The target was a bacterial thioredoxin-dependent peroxiredoxin: MNPLKAGDIAPKFSLPDQDGEQVNLTDFQGQRVLVYFYPKAMTPGCTVQACGLRDNMDELKKAGVEVLGISTDKPEKLSRFAEKELLNFTLLSDEDHQVCEQFGVWGEKTFMGKTYDGIHRISFLIDADGKWNMSLTTSKPATTTTWC

The starting nanobody, numbered sequentially rather than by an antibody scheme, was: QVQLQESGGGLVQAGGSLRLSCTTSGFTLTTYNISWFRQAPGEEREFVGEIRAGSGSARYADSVKGRFTISRDNAKNTFYLQMNSLKTEDTAVYYCARLRNGFRDYSNPKLASPWGQGTQVTVSS

Predicted complex (target, then binder):
């Protein structure tokens, strides 16, 4: 696993959101974009992270940051997740994990002695410079703008 | 398919009240702002107010503050515009629209729904 890092150019992806509508990274031209990857909707850790971003949305908007959450869950599950937790930002479905692989966040994980491939929780801040430069990467849950 | 449909318009006497409905389908309500606009004959479409994505605060144009209230019923996929102390200058066709949070460009079809037919509100003196 080789995650993208600060200084790298973000892959320009197109993914369906929680409603099946295609969302392109380029739709956010001129805005800073926080792209965060999480293993699975409706799990405790992923819920805490999503709710933290939800609760800090005013601060993120003041900093000019749009939030895109990416997992391999189907759009229908992402819709339920957003409704249940009153999420106020876009969730994207990467069912075949191709965008996860482009960002280098798909890789080997071990749980209870078993090895499998999955999403490593990594977040990326993409600059509003028109070149899609990444200014920050972090493995800490990105729930506020304090790390910006 | 994303749909928003306005209803509840009608004729009302000045000083009266009316409640408009915006019935939605085809999208997750919490991730979008829902806005009300109005258009009087010969005028440009005018912002009335919006309820923000999530558990959402509302904001209003100065011309309607204190008189109009926006609310949401997630179980019915419906947004409401409660209009009180109506004035003749409130006469217009009223529209609801959605916009992805963080944007203000209602003309971009990737970010916003297309405009519907609206619902006519007529305030008589």
């Amino acid at each position: 696993m080789n995650p993208l890092k600060a200084g790298d150019i973000a892959p320009k992806f197109s993914l369906p959101d929680q409603d099946g509508e295609q969302v392109n990274l380029t739709d956010f031209q001129g805005q800073r974009v926080l792209v965060y990857f999480y293993p699975k909707a409706m799990t405790p850790g992923c819920t805490v992270q999503a709710c933290g971003l939800r609760d800090n949305m005013d601060e993120l908007k003041k900093a000019g940051v749009e939030v895109l959450g990416i997992s391999t869950d189907k759009p229908e599950k992402l819709s339920r997740f957003a409704e249940k937790e009153l999420l106020n930002f876009t969730l994207l479905s990467d069912e075949d994990h191709q965008v996860c692989e482009q960002f280098g966040v798909w890789g080997e994980k071990t749980f209870m002695g078993k090895t499998y491939d999955g999403i490593h929780r990594i977040s990326f801040l993409i600059d509003a410079d028109g070149k899609w430069n990444m200014s920050l990467t972090t493995s800490k849950p990105a729930t506020t703008t304090t790390w910006c | 398919q994303v749909q928003l449909q306005e209803s509840g318009g009608g004729l009302v006497q000045a000083g009266g009240s009316l409640r408009l409905s915006c019935t939605t389908s085809g999208f997750t309500l919490t991730t979008y702002n829902i806005s009300w606009f109005r258009q009087a004959p010969g005028e440009e479409r005018e912002f009335v107010g919006e309820i923000r994505a999530g558990s959402g605060s509302a904001r209003y144009a100065d011309s309607v503050k204190g008189r109009f209230t926006i609310s949401r019923d997630n179980a019915k996929n419906t947004f409401y515009l409660q209009m009180n102390s109506l004035k003749t200058e409130d006469t217009a066709v009223y529209y609801c629209a959605r916009l992805r949070n963080g944007f203000r460009d209602y003309s971009n079809p990737k970010l916003a729904s297309p405009w519907g037919q609206g619902t006519q509100v007529t305030v008589s003196s």

Nothing was measured at the bench; all structures and binding outcomes here were computed.

The first variant was Y32F in CDR1, where the tyrosine only grazed target D17, D19 and E21. The substitution made for a far worse predicted binder than the starting design, which remained the template (the best design so far). No reliable pose emerged, so a role for the hydroxyl near those acids was only a guess.

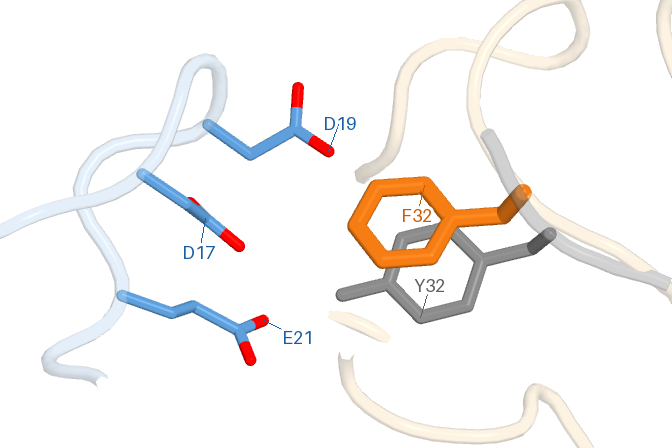
Y32F beside target D17, D19 and E21, with the old side chain gray, the new one orange and target residues blue. The close-ups each come from a single predicted structure, whose polar contacts are dashed; the text goes by what most predictions agree on, which may be fewer bonds.

Next came G54S in CDR2, at a glycine lightly touching target L86 and N88. Relative to the template, predicted affinity fell sharply. The variant could not be placed with confidence; perhaps the loop needed glycine's backbone freedom or had no room for a side chain.

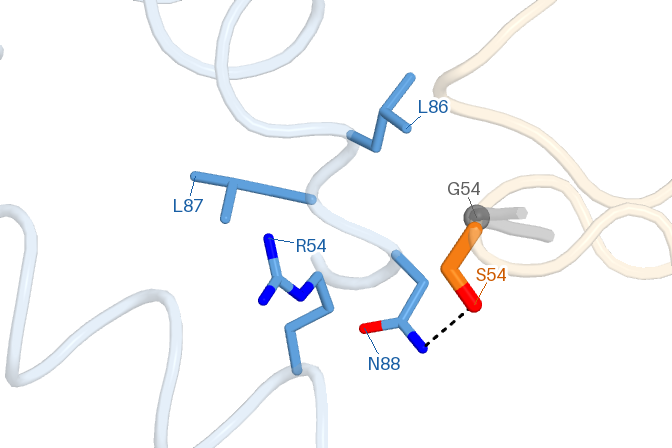
G54S with target R54, L86, L87 and N88.

G102T changed a CDR3 glycine that brushed target Q31 and E66. Carrying it, the binder was expected to attach more firmly, and this became the template. The threonine hydrogen-bonded to target E66 and rested against it, probably using surface that glycine had left unoccupied.

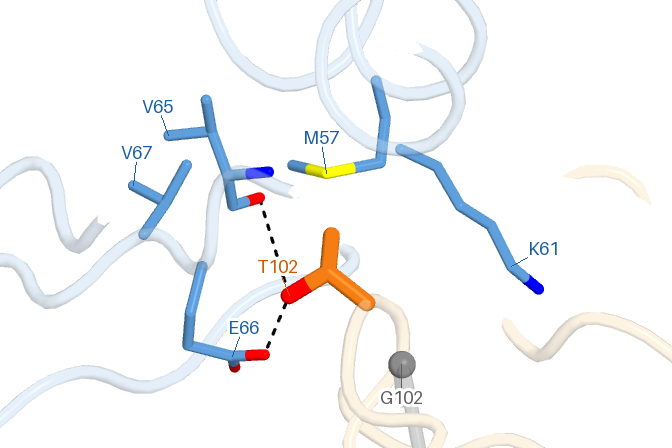
G102T with target M57, K61, V65, E66 and V67.

N101K replaced the neighboring asparagine, which hydrogen-bonded to the backbone of target N88 and, through its own backbone, to target K61. In the prediction, this variant performed far worse than the template. It had no trustworthy pose, but a long, positive lysine was plausibly a poor replacement for a short amide so near target K61.

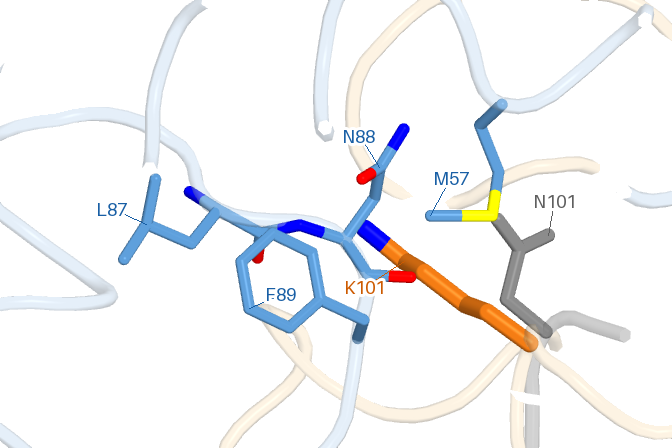
N101K laid onto the template's pose, with target M57, L87, N88 and F89.

L111F altered a CDR3 leucine with no consistent target contact. The binder was now modelled as binding much less readily. Phenylalanine made no lasting contact either, so the interface did not explain the loss.

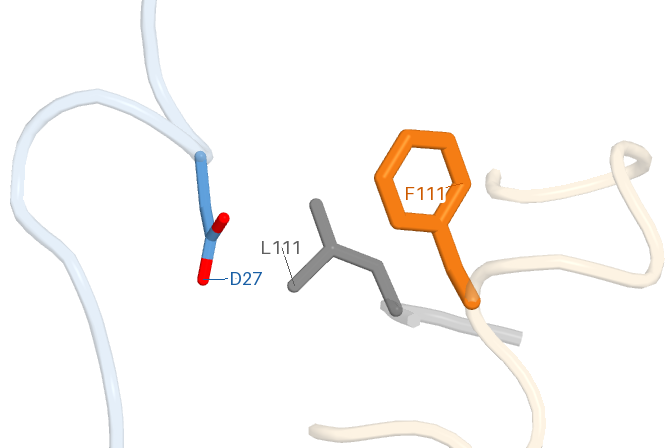
L111F with target D27.

T31S removed a methyl group from a CDR1 threonine that hydrogen-bonded to target Q18 and lay against Q18 and F89. By prediction, this left the binder holding far less tightly. No dependable pose resulted. Since serine kept the hydroxyl, the methyl probably mattered for packing or for orienting the side chain.

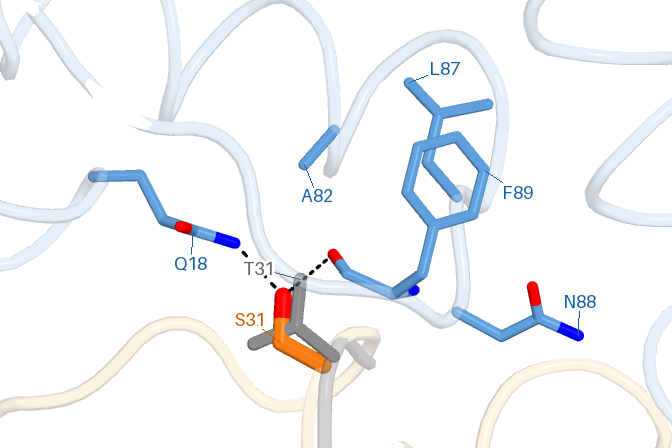
T31S with target Q18, A82, L87, N88 and F89.

F103Y added a hydroxyl to a CDR3 residue that leaned on target Q31 and hydrogen-bonded through its backbone to target E66. It made for a better predicted binder and was carried forward. The tyrosine lay against target K61 and G64 instead, while binder A53 gained contact with target N88. That repacking may have supplied the benefit.

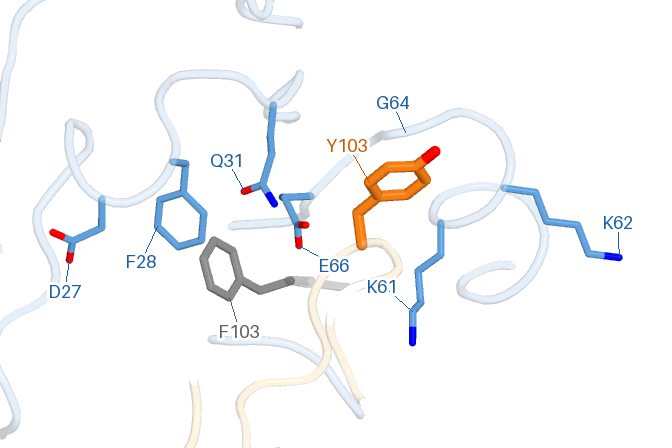
F103Y with target residues including Q31, K61, G64 and E66.

Then came R104T, at a CDR3 arginine without a stable partner on the target. Computed affinity was about unchanged, and the template stood. Threonine found no partner either, suggesting that this side chain contributed little.

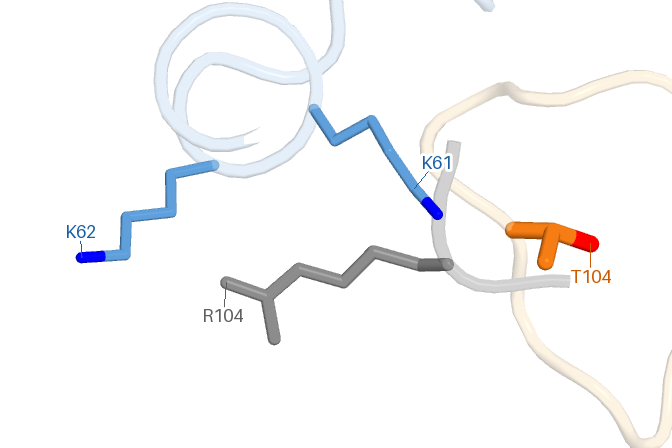
R104T with target K61 and K62.

T28Y/A53N changed two loops. In CDR1, T28 hydrogen-bonded to target D19 and S79 and touched Q18 and E83; in CDR2, A53 sat against target N88. With both substitutions, the binder was expected to attach far less firmly. Its pose was uncertain. A bulky tyrosine could have disrupted the threonine's hydrogen bonds, but neither substitution was tried alone.

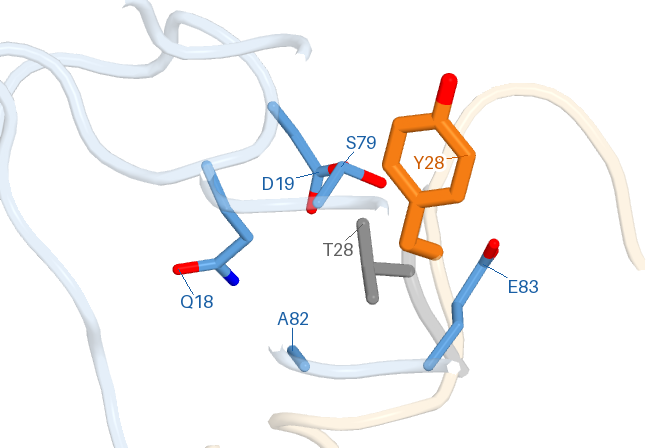
T28Y laid onto the template's pose, with target Q18, D19, S79, A82 and E83.

T30I replaced a CDR1 threonine that nestled against target A82 and L86 and hydrogen-bonded to the backbone of L87. This variant's predicted binding was far worse than the template's. Isoleucine touched the same residues without the hydrogen bond, and binder R100 lost its bond to target T90. The larger side chain may have nudged the binder out of position.

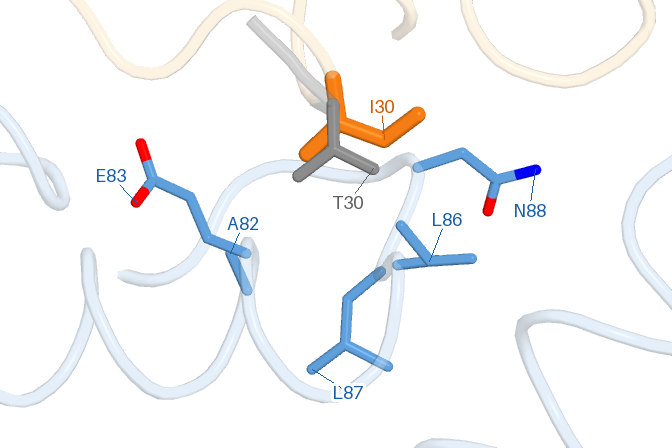
T30I with target A82, E83, L86, L87 and N88.

T30V/R104T changed that same threonine beside target A82, L86 and L87, along with the unengaged CDR3 arginine. The binder was now predicted to bind more readily, and both substitutions entered the template. Valine packed against target A82, E83 and L86, although binder T31 lost its packing with target Q18 and F89. T104 still had no regular contact.

Because R104T alone had been neutral, valine probably deserved the credit. Like isoleucine, it lacked a hydroxyl, so isoleucine's trouble was more likely its extra carbon than the missing hydrogen bond.

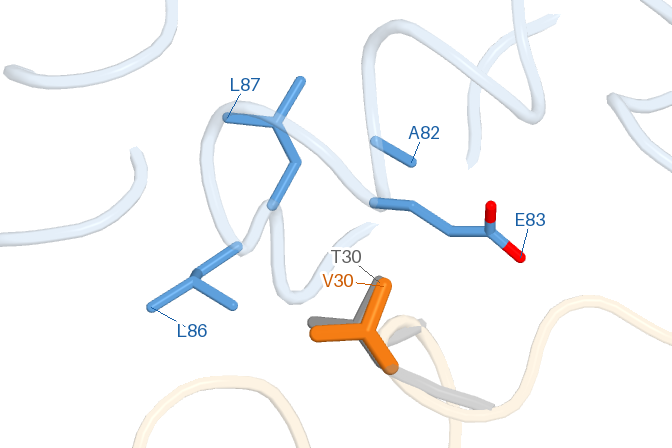
T30V with target A82, E83, L86 and L87.

Y103F reverted the CDR3 tyrosine, which in this template only skimmed target K61. It left the binder holding about as tightly in the model, so tyrosine stayed. Phenylalanine recovered its contact with target Q31 and its backbone hydrogen bond to E66. Tyrosine's earlier advantage apparently depended on the surrounding sequence.

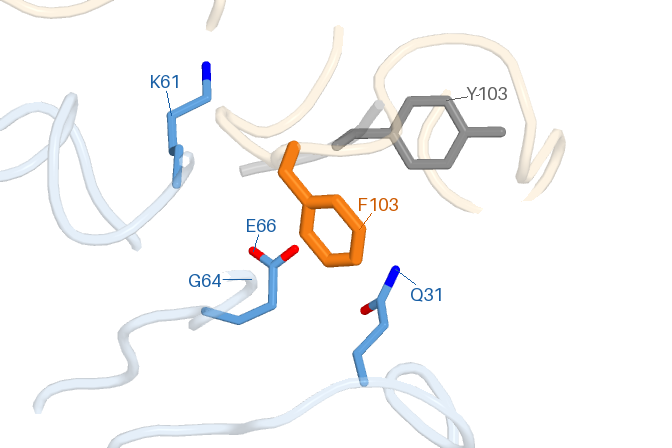
Y103F with target Q31, K61, G64 and E66, the template laid onto the new pose.

V30I/N101K replaced the valine against target A82, E83 and L86, and the asparagine bonded to the backbone of target N88. The pair made for a far worse predicted binder. Isoleucine kept only target L86, while lysine formed a salt bridge with target D17 and touched T90. Binder R100 again lost its hydrogen bond to T90. Each substitution had fared badly alone, so either could have been responsible, and the new salt bridge evidently did not compensate.

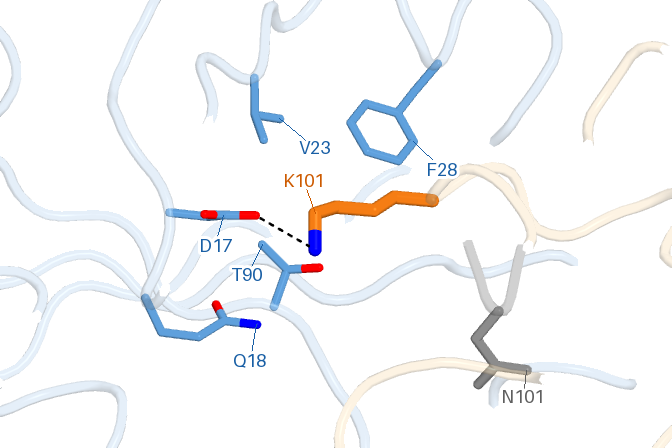
N101K with target D17, Q18, V23, F28 and T90, the template laid onto the new pose.

The next pair was R52S/Y103W, where CDR2's R52 had slight contact with target D58, as Y103 did with target K61. Predicted affinity neither rose nor fell appreciably, and the template was kept. Serine had no steady partner, while tryptophan lay against target F28 and made a backbone hydrogen bond to E66.

Elsewhere, binder T31 regained its packing, but V30 lost target E83, A53 lost target N88, and binder R59 came near the similarly charged target K61. Gains and losses may have cancelled.

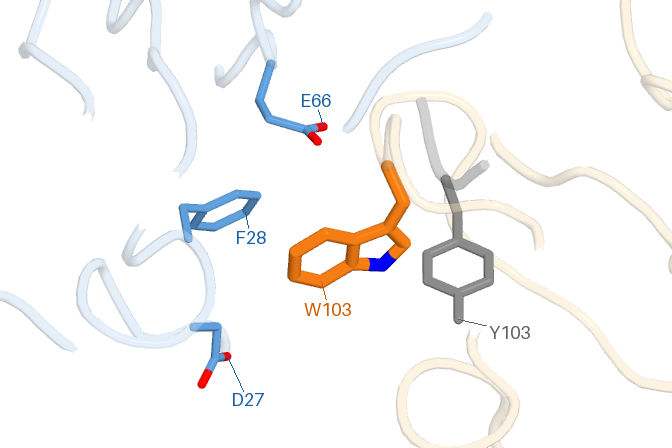
Y103W with target D27, F28 and E66.

R52D reversed the charge of that same arginine at the edge of target D58. Carrying it, the binder was expected to attach more firmly, and it became the template. Aspartate formed a salt bridge with target K61 and both hydrogen-bonded to and packed against N88. Binder N33 also bonded to K61 and T31 recovered its packing, though A53 lost contact with N88. The likely reason was charge complementarity: an acid could pair with the target lysine, as neither arginine nor serine could.

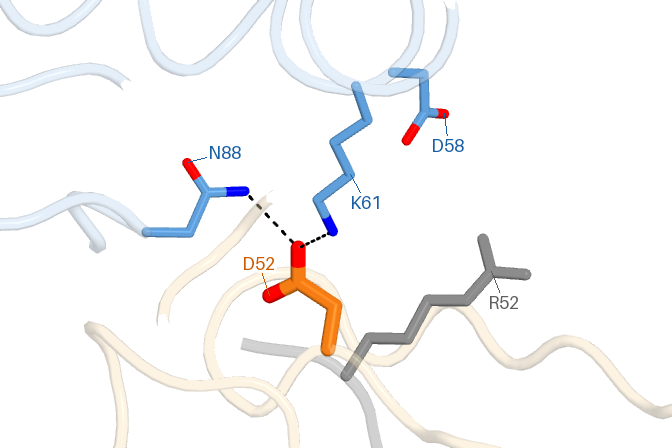
R52D with target D58, K61 and N88.

A58T/Y103F changed a CDR2 alanine with no persistent contact and the tyrosine now resting on target K61. In the prediction, this variant performed on par with the template and was not kept. Threonine stayed unengaged, phenylalanine only brushed target Q31, K61 and K62, and binder N101 gained contact with target M57. Neither substitution seemed to matter much here, though offsetting effects were possible.

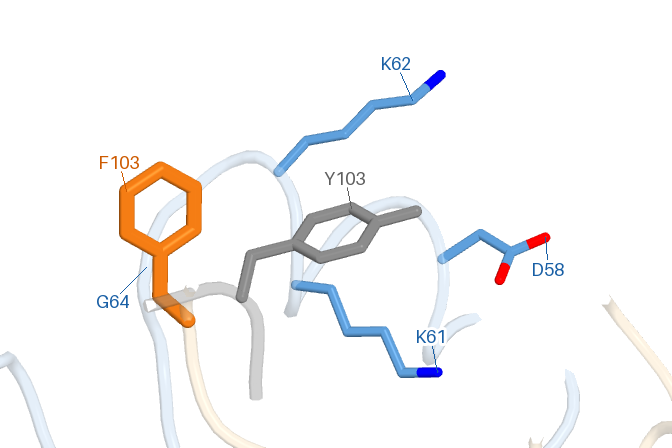
Y103F with target D58, K61, K62 and G64.

The best design overall was T30V/R52D/G102T/F103Y/R104T, which had a confidently modelled interface and was predicted to bind far better than the start: QVQLQESGGGLVQAGGSLRLSCTTSGFTLVTYNISWFRQAPGEEREFVGEIDAGSGSARYADSVKGRFTISRDNAKNTFYLQMNSLKTEDTAVYYCARLRNTYTDYSNPKLASPWGQGTQVTVSS

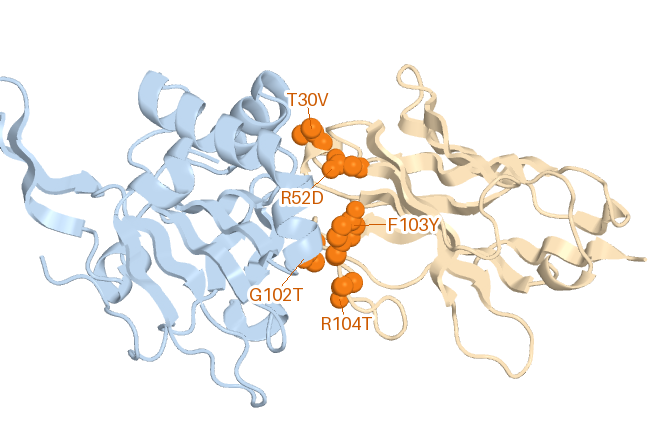
The whole final complex, with the target pale blue, the binder pale orange and side chains that differ from the start as orange spheres.

Taken together, the predictions favored compact, branched side chains in CDR1: T28 bonding to target D19 and S79, V30 against target A82, E83 and L86, and T31 against target Q18 and F89. In CDR2 they favored an acid at 52, engaging target K61 and N88, with binder N33 also bonding to that lysine.

In CDR3, the favored design paired R98 and R100 with target E21 and D17 and bonded K110 to the backbone of target Q29, though none of these was varied. The predictions preferred short polar residues in the middle of that loop, N101 for target K61 and N88 and T102 for target Q31 and E66. Only aromatics were tried at 103, where tyrosine had no consistent edge.

They disfavored isoleucine at 30, serine at 31, lysine at 101 and the T28Y/A53N pair. They also favored keeping binder Y32, G54 and L111, where even modest substitutions were costly despite little or no direct contact with the target.